The binder covers a long helical stretch of SlyX from Cerasicoccus arenae, where a stripe of leucines and isoleucines runs between charged and polar side chains. It is a 75-residue minibinder, with two helices joined by a loop.

Target sequence: MGRLNSMILTEPTYFNLSFSIVRPTLAIVESDDQQDAIIRLESRLTYLERHIEEQDREIYRQSEQLLKLTRESENLRNRLQSMADAKDMPSDERPPHY

Starting binder: SIRAKAEEILGRLEKLVETRTALKRLLRRPAADFRKEGEIAAAEAVEGLIEQMRGPDEEVQRAIRFLRGYLAATA

Co-folded model of the target and the binder:
Amino acid sequence: MGRLNSMILTEPTYFNLSFSIVRPTLAIVESDDQQDAIIRLESRLTYLERHIEEQDREIYRQSEQLLKLTRESENLRNRLQSMADAKDMPSDERPPHY
Amino acid sequence: SIRAKAEEILGRLEKLVETRTALKRLLRRPAADFRKEGEIAAAEAVEGLIEQMRGPDEEVQRAIRFLRGYLAATA
Repeated sequence: MGRLNSMILTEPTYFNLSFSIVRPTLAIVESDDQQDAIIRLESRLTYLERHIEEQDREIYRQSEQLLKLTRESENLRNRLQSMADAKDMPSDERPPHY
Repeated sequence: SIRAKAEEILGRLEKLVETRTALKRLLRRPAADFRKEGEIAAAEAVEGLIEQMRGPDEEVQRAIRFLRGYLAATA
């Protein structure tokens, strides 16, 4: 029961605040609370839209960086393999000429 | 009216869901491919990008449920 801040209050409190359990009288009061919630949601929606658009752009950017780093890692792996293949050649009696 | 405003807001939220669903779909393919190739760190990085979407996506879904309930109750 002891979620300190917002996680528990965010989930069940929003559902209870959004819908009345006593229809005729509380529907009038809940309708005013619902109208206020819709007005507040409009302002929050503008923030959500901007935040999500910025997050999507950043996710695309990070995915590009990930592909680039993965390619660089493959290039490094290939260079190490080439070095390992060169070491299979005989040592000092077969100088690399050339 | 408030009902008309709720319908407008719902439409905008549903458009956000559409965009986010498309992005998650784009990211899941590379994540699965990386895992099949044994690139576990890369796969986990892509999966982490998808996880960053959870909070905002949950907020959008809660708003959608609220508005759909309102529109149904006031129809």

The structures and outcomes here are a model's predictions, and none has been measured. Each mutant is built on the running best, initially the starting binder, and its changes are kept only if it takes over that role.

## Mutant 1: M53H, E59H

With M53H and E59H in place, the binder is predicted to underperform the running best. In its second helix, Met53 rested on the target's Ile59, while Glu59 paired with the target's Arg44. Histidine offers neither methionine's flexible hydrophobic chain nor a negative charge, though no reliable pose emerges to show which matters.

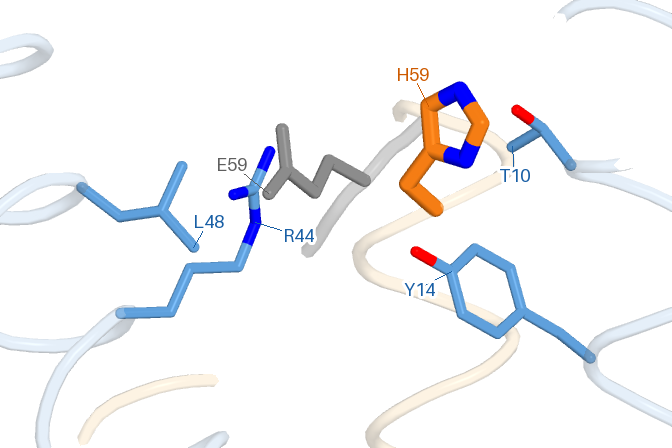
E59H laid onto the earlier pose near target Arg44 and Leu48, with the old side chain gray, the new one orange and target residues blue. Only one of the repeated predictions is pictured each time, with dashes for its possible hydrogen bonds; the text goes by what most predictions agree on, which may be fewer bonds.

## Mutant 2: L49I, V60P

Relative to the running best, L49I with V60P is predicted to bind far worse. Binder Leu49 nestled among the target's Ile59, Gln62 and Ser63, and Val60 only grazed its Ile52. The new pose is uncertain, but proline breaks backbone hydrogen bonding and may disrupt the second helix.

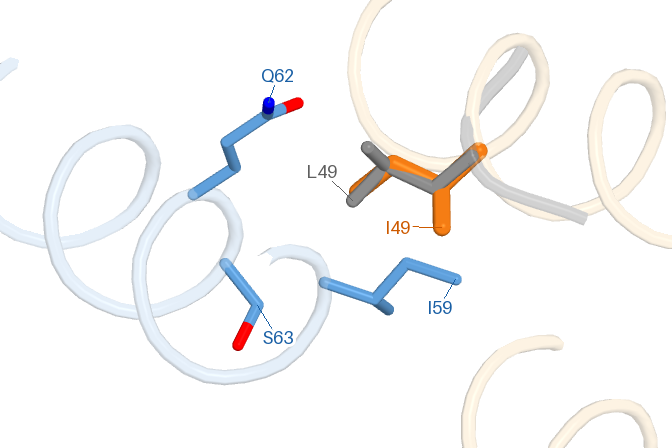
L49I laid onto the earlier pose near target Ile59, Gln62 and Ser63.

## Mutant 3: L16W, Y70L

After L16W and Y70L, the binder is expected to show a large loss in affinity. Its first-helix Leu16 met the target's Glu49 and Ile52, and its second-helix Tyr70 covered Gln34 and Ile38. Tryptophan may crowd one site while leucine underfills the other, although the model cannot place this mutant confidently.

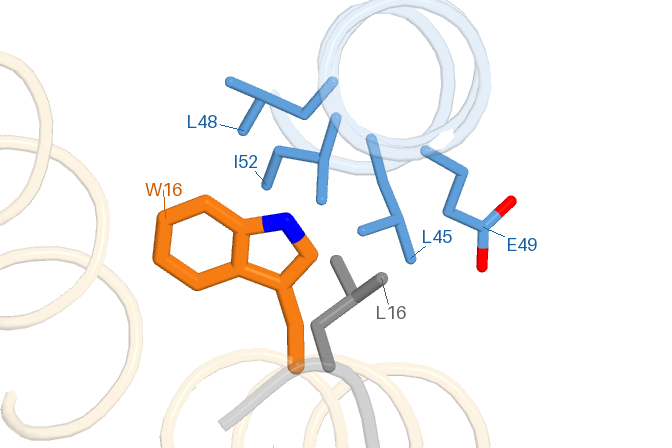
L16W laid onto the earlier pose near target Glu49 and Ile52.

## Mutant 4: R20Q, A45I

As long as R20Q and A45I are included, the binder is expected to fall far behind the running best. Its first-helix Arg20 formed a salt bridge with the target's Asp56, which neutral glutamine cannot do. Isoleucine also adds bulk where second-helix Ala45 met the target's Leu66. Without a dependable pose, both remain suspects.

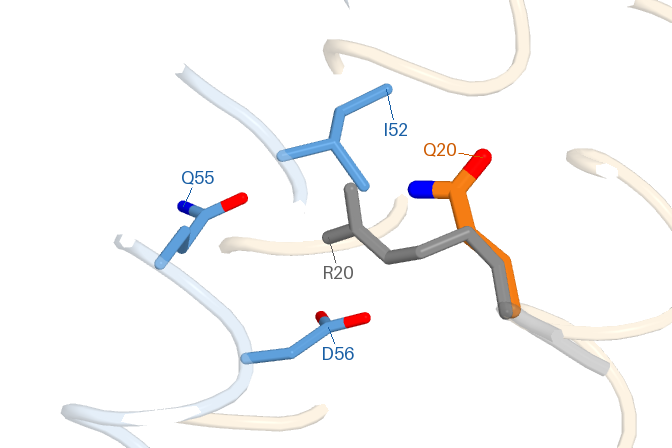
R20Q laid onto the earlier pose near target Ile52, Gln55 and Asp56.

## Mutant 5: L16N, Q52Y

With L16N and Q52Y in place, predicted binding is much weaker. Polar asparagine seems a poor partner for the target's Ile52, and tyrosine may not reproduce the hydrogen bond from the binder's second-helix Gln52 to the target's Gln55. The pose is unresolved.

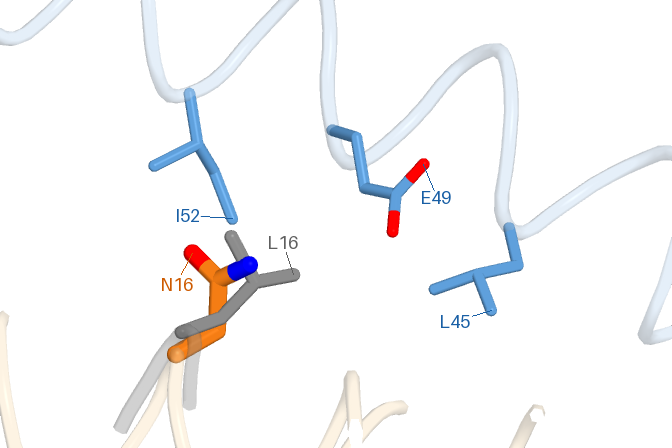
L16N laid onto the earlier pose near target Glu49 and Ile52.

## Mutant 6: L23H, R62K

Relative to the running best, L23H with R62K is predicted to bind worse. In the first helix, His23 gains a hydrogen bond to the target's Asp56 but gives up leucine's contact with its Ile59, perhaps a poor trade. Neither arginine nor lysine at binder position 62 consistently reaches the target.

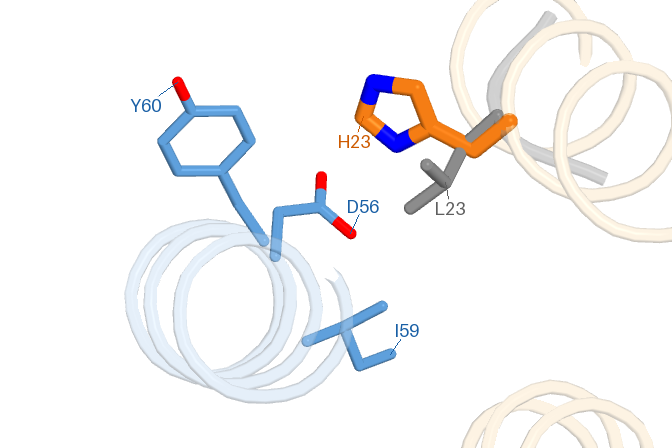
L23H near target Asp56, Ile59 and Tyr60.

## Mutant 7: L23A, A63F

After L23A and A63F, modelled affinity drops sharply. Alanine strips away most of a side chain that touched the target's Asp56 and Ile59, while phenylalanine may overfill the spot where second-helix Ala63 met the target's Leu41. No trustworthy pose is available to check either idea.

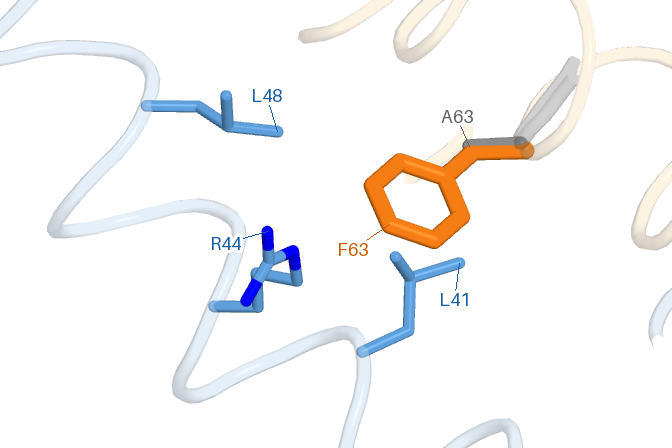
A63F laid onto the earlier pose near target Leu41, Arg44 and Leu48.

## Mutant 8: E39R, P56D

With E39R and P56D included, the binder is expected to outbind the running best, and it takes over. In the loop, Arg39 trades glutamate's salt bridge with the target's Arg77 for one with Glu74, despite staying near Arg77's like charge. In the second helix, Asp56 keeps proline's contact with the target's Ile52 and adds a hydrogen bond to His51. Either change could be responsible, and removing proline may also steady the helix.

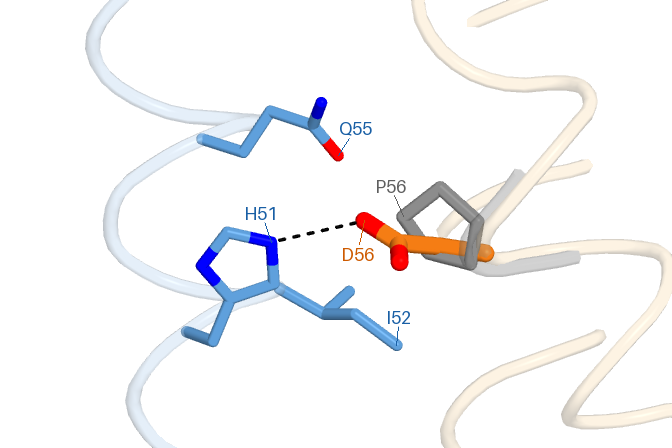
P56D near target His51, Ile52 and Gln55.

## Mutant 9: R12K, F66L

With R12K and F66L in place, the modelled binder appears to underperform the running best badly. Its first-helix Arg12 paired with the target's Glu49, and its second-helix Phe66 spanned Gln34, Ala37 and Ile38. The replacements keep charge and hydrophobicity, so reach and shape may be the issue, though the pose is uncertain.

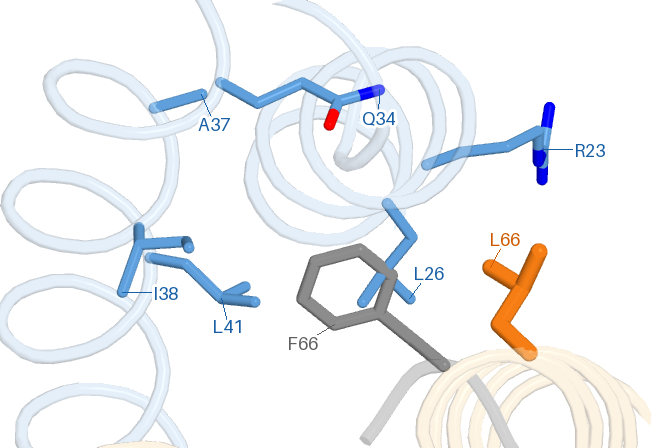
F66L near target Gln34, Ala37, Ile38 and Leu41.

## Mutant 10: I2F, R20Y

Relative to the running best, I2F with R20Y is expected to bind far worse. At the start of the first helix, Phe2 keeps isoleucine's contacts with the target's Gln35, Ile38 and Ile39. Binder Tyr20 still touches Ile52 but loses arginine's bonds to Gln55 and Asp56, which may explain why the binder shifts.

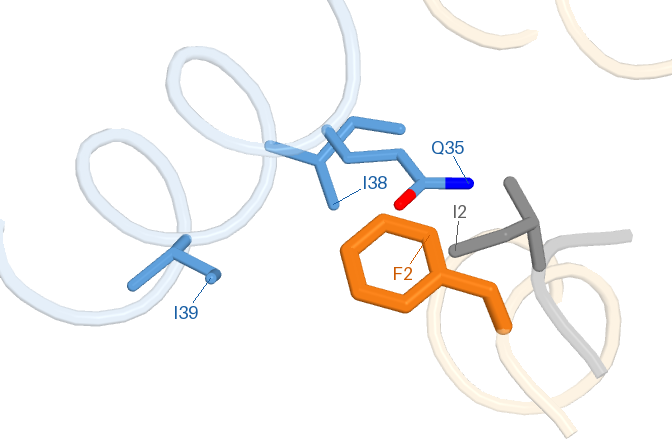
I2F near target Gln35, Ile38 and Ile39, with the old binder laid onto the new pose.

## Mutant 11: R20L, E59L

After R20L and E59L, a large loss in affinity is predicted. The leucines find other contacts, with the target's Phe19 and Arg23 respectively, but cannot form the salt bridges to its Asp56 and Arg44. The pose moves, and binder Phe34 leaves the target's Leu67 and Thr70.

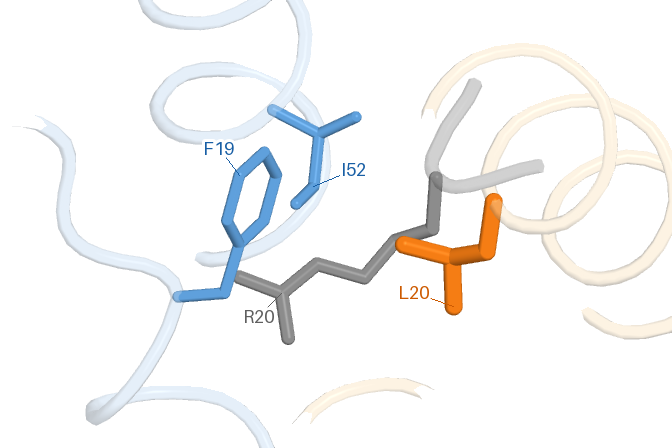
R20L near target Phe19 and Ile52, with the old binder laid onto the new pose.

## Mutant 12: L23Q, Q52S

As long as L23Q and Q52S are included, the binder is expected to trail the running best by a wide margin. Its Gln23 adds a hydrogen bond to the backbone of the target's Ile52, while the shorter Ser52 loses hold of Gln55. The binder shifts and its Arg20 parts from the target's Asp56, plausibly costing more than the new bond returns.

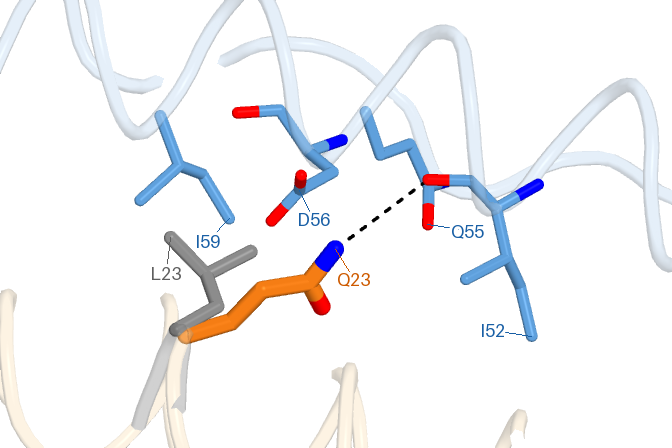
L23Q near target Ile52, Asp56 and Ile59, with the old binder laid onto the new pose.

## Mutant 13: V46L, E59K

With V46L and E59K in place, the binder is predicted to roughly match the running best, which stays unchanged. In the second helix, Leu46 keeps valine's contact with the target's Leu66 and also reaches Ser63. Binder Lys59 lets go of Arg44 and Leu48. That salt bridge therefore seems dispensable, or the larger leucine compensates.

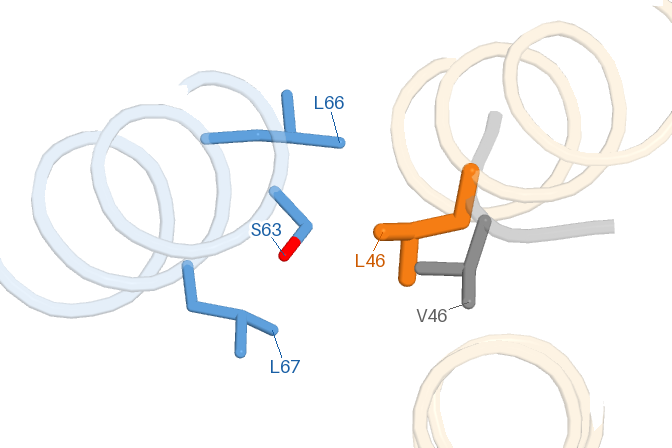
V46L near target Ser63, Leu66 and Leu67.

## Mutant 14: L23H, R39H

Relative to the running best, L23H with R39H is predicted to bind far worse. Binder His23 again bonds to the target's Asp56 at the expense of Ile59. In the loop, the shorter, mostly neutral His39 loses the salt bridge to the target's Glu74 and only brushes Ser73. The pose shifts, and both lost contacts may contribute.

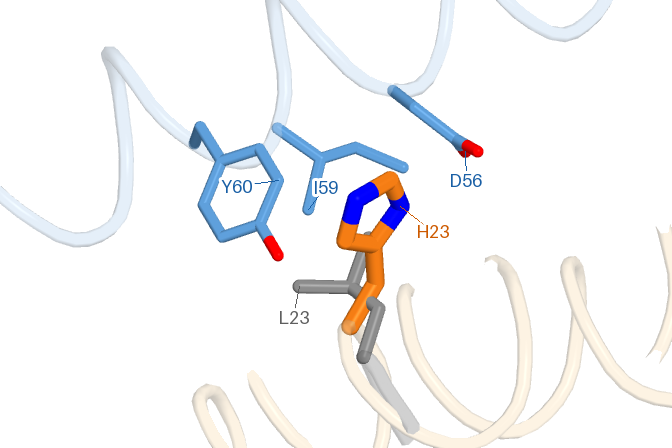
L23H near target Asp56, Ile59 and Tyr60.

## Mutant 15: L16Y, E59G

After L16Y and E59G, expected affinity falls steeply, and no convincing pose forms. Like tryptophan and asparagine, tyrosine may fit less well than leucine against the target's Ile52. Glycine removes the side chain that met the target's Arg44 and Leu48, and could loosen the second helix.

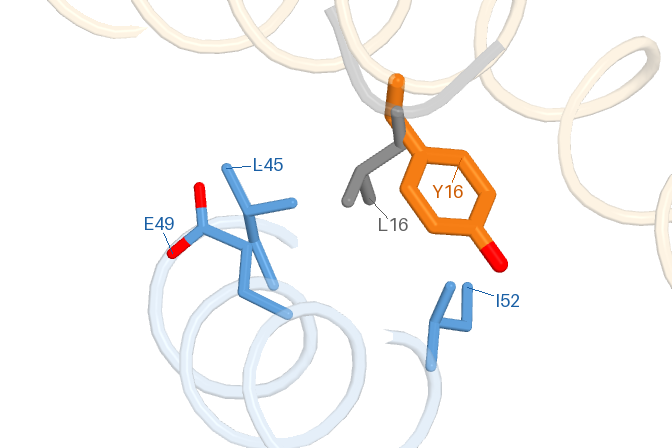
L16Y laid onto the earlier pose near target Glu49 and Ile52.

## Mutant 16: Y70H, A73F

With Y70H and A73F included, the binder is predicted to lag far behind the running best. Its His70 keeps tyrosine's contact with the target's Ile38 and adds a hydrogen bond to Gln34, while its Phe73 newly reaches Ile28. Binder Glu59 slips off the target's Leu48, but these contacts hardly explain so large a drop.

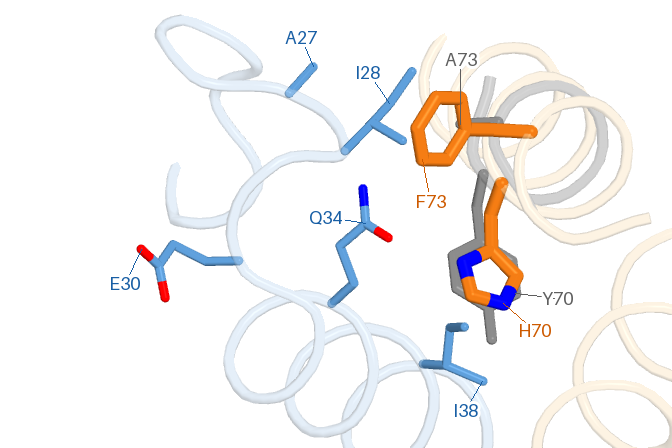
Y70H and A73F near target Ile28, Gln34 and Ile38.

## Mutant 17: I9L, P30R

With I9L and P30R in place, the binder is predicted to outbind the running best, and replaces it. In the first helix, Leu9 keeps isoleucine's contacts with the target's Leu41, Glu42 and Leu45. Further along, Arg30 exchanges proline's contact with the target's Leu67 for a hydrogen bond to Ser63 and a salt bridge to Glu64. That charge pairing is an appealing explanation, but neither change is tested alone.

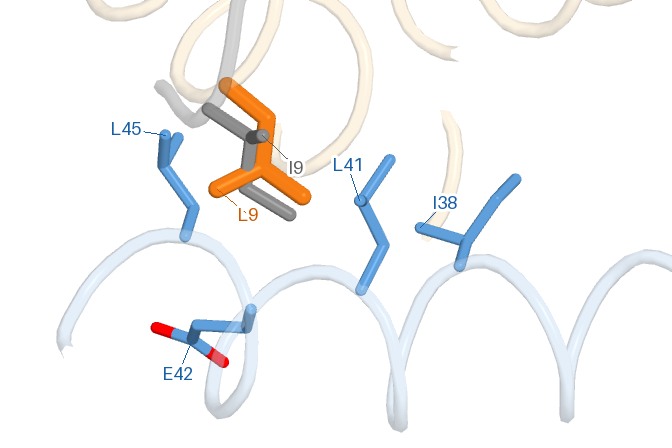
I9L near target Leu41, Glu42 and Leu45.

## Mutant 18: L23I, E59D

Relative to the running best, L23I with E59D is expected to bind worse. Binder Leu23 now lies against the target's Asp56 and Tyr60, and isoleucine retains only the Asp56 contact. Binder Asp59 keeps its charge but seems too short to reach the target's Arg44 and Leu48.

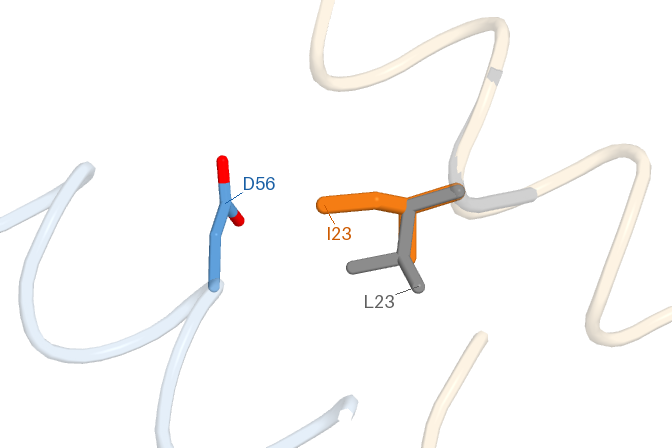
L23I near target Asp56, with the old binder laid onto the new pose.

## Mutant 19: K5S, R12L

After K5S and R12L, the binder is expected to lose much of its affinity. Its first-helix Lys5 and Arg12 formed salt bridges with the target's Glu42 and Glu49, and their long stems covered Ile38 and Leu45. Neither replacement holds a lasting contact, suggesting that this acidic stretch favors long, positive side chains.

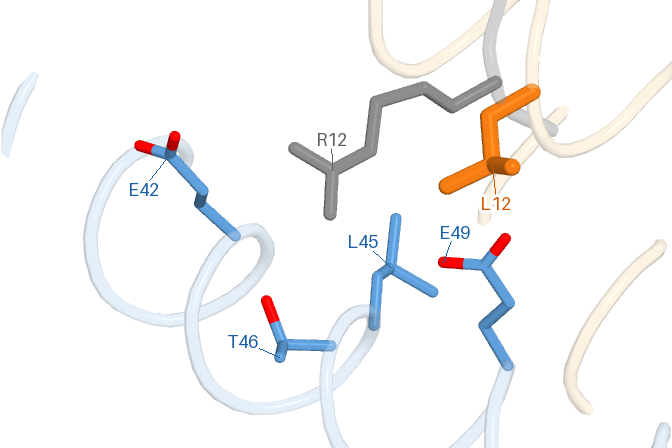
R12L near target Leu45, Thr46 and Glu49.

## What this target wants

The best design is mutant 17, which carries I9L, P30R, E39R and P56D. It is predicted to bind far better than the start, with a confidently modelled interface.

Final binder: SIRAKAEELLGRLEKLVETRTALKRLLRRRAADFRKEGRIAAAEAVEGLIEQMRGDDEEVQRAIRFLRGYLAATA

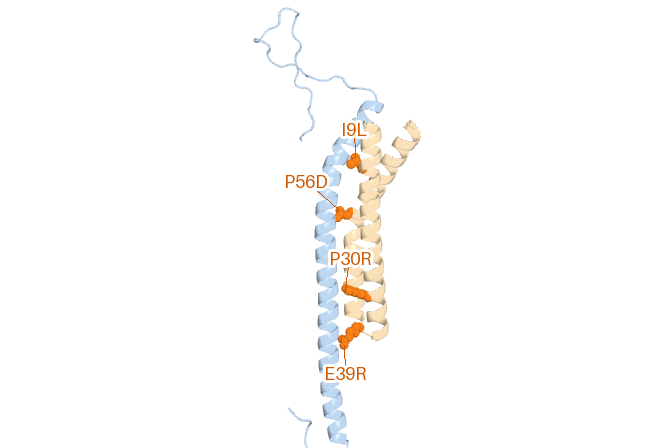
The final complex, with the target pale blue, the binder pale orange and side chains that differ from the start as orange spheres.

The predictions favor hydrophobic cover along the target's stripe from Ile38 to Leu67, supplied by binder Ile2, Leu9, Leu13, Leu16, Leu23, Phe34, Leu49, Met53, Phe66 and Tyr70. Alongside it, they favor long, positive side chains: binder Lys5, Arg12, Arg20, Arg30 and Arg39 pair with the target's Glu42, Glu49, Asp56, Glu64 and Glu74, respectively. The binder's Asp56 suits the target's His51, while its Glu59 looks more negotiable.

Since changes come in pairs, individual verdicts are tentative. Still, the predictions argue against replacing binder Leu16, Leu23 or Arg20, enlarging Ala45 or Ala63, shrinking Phe66 or Tyr70, or putting proline inside a helix.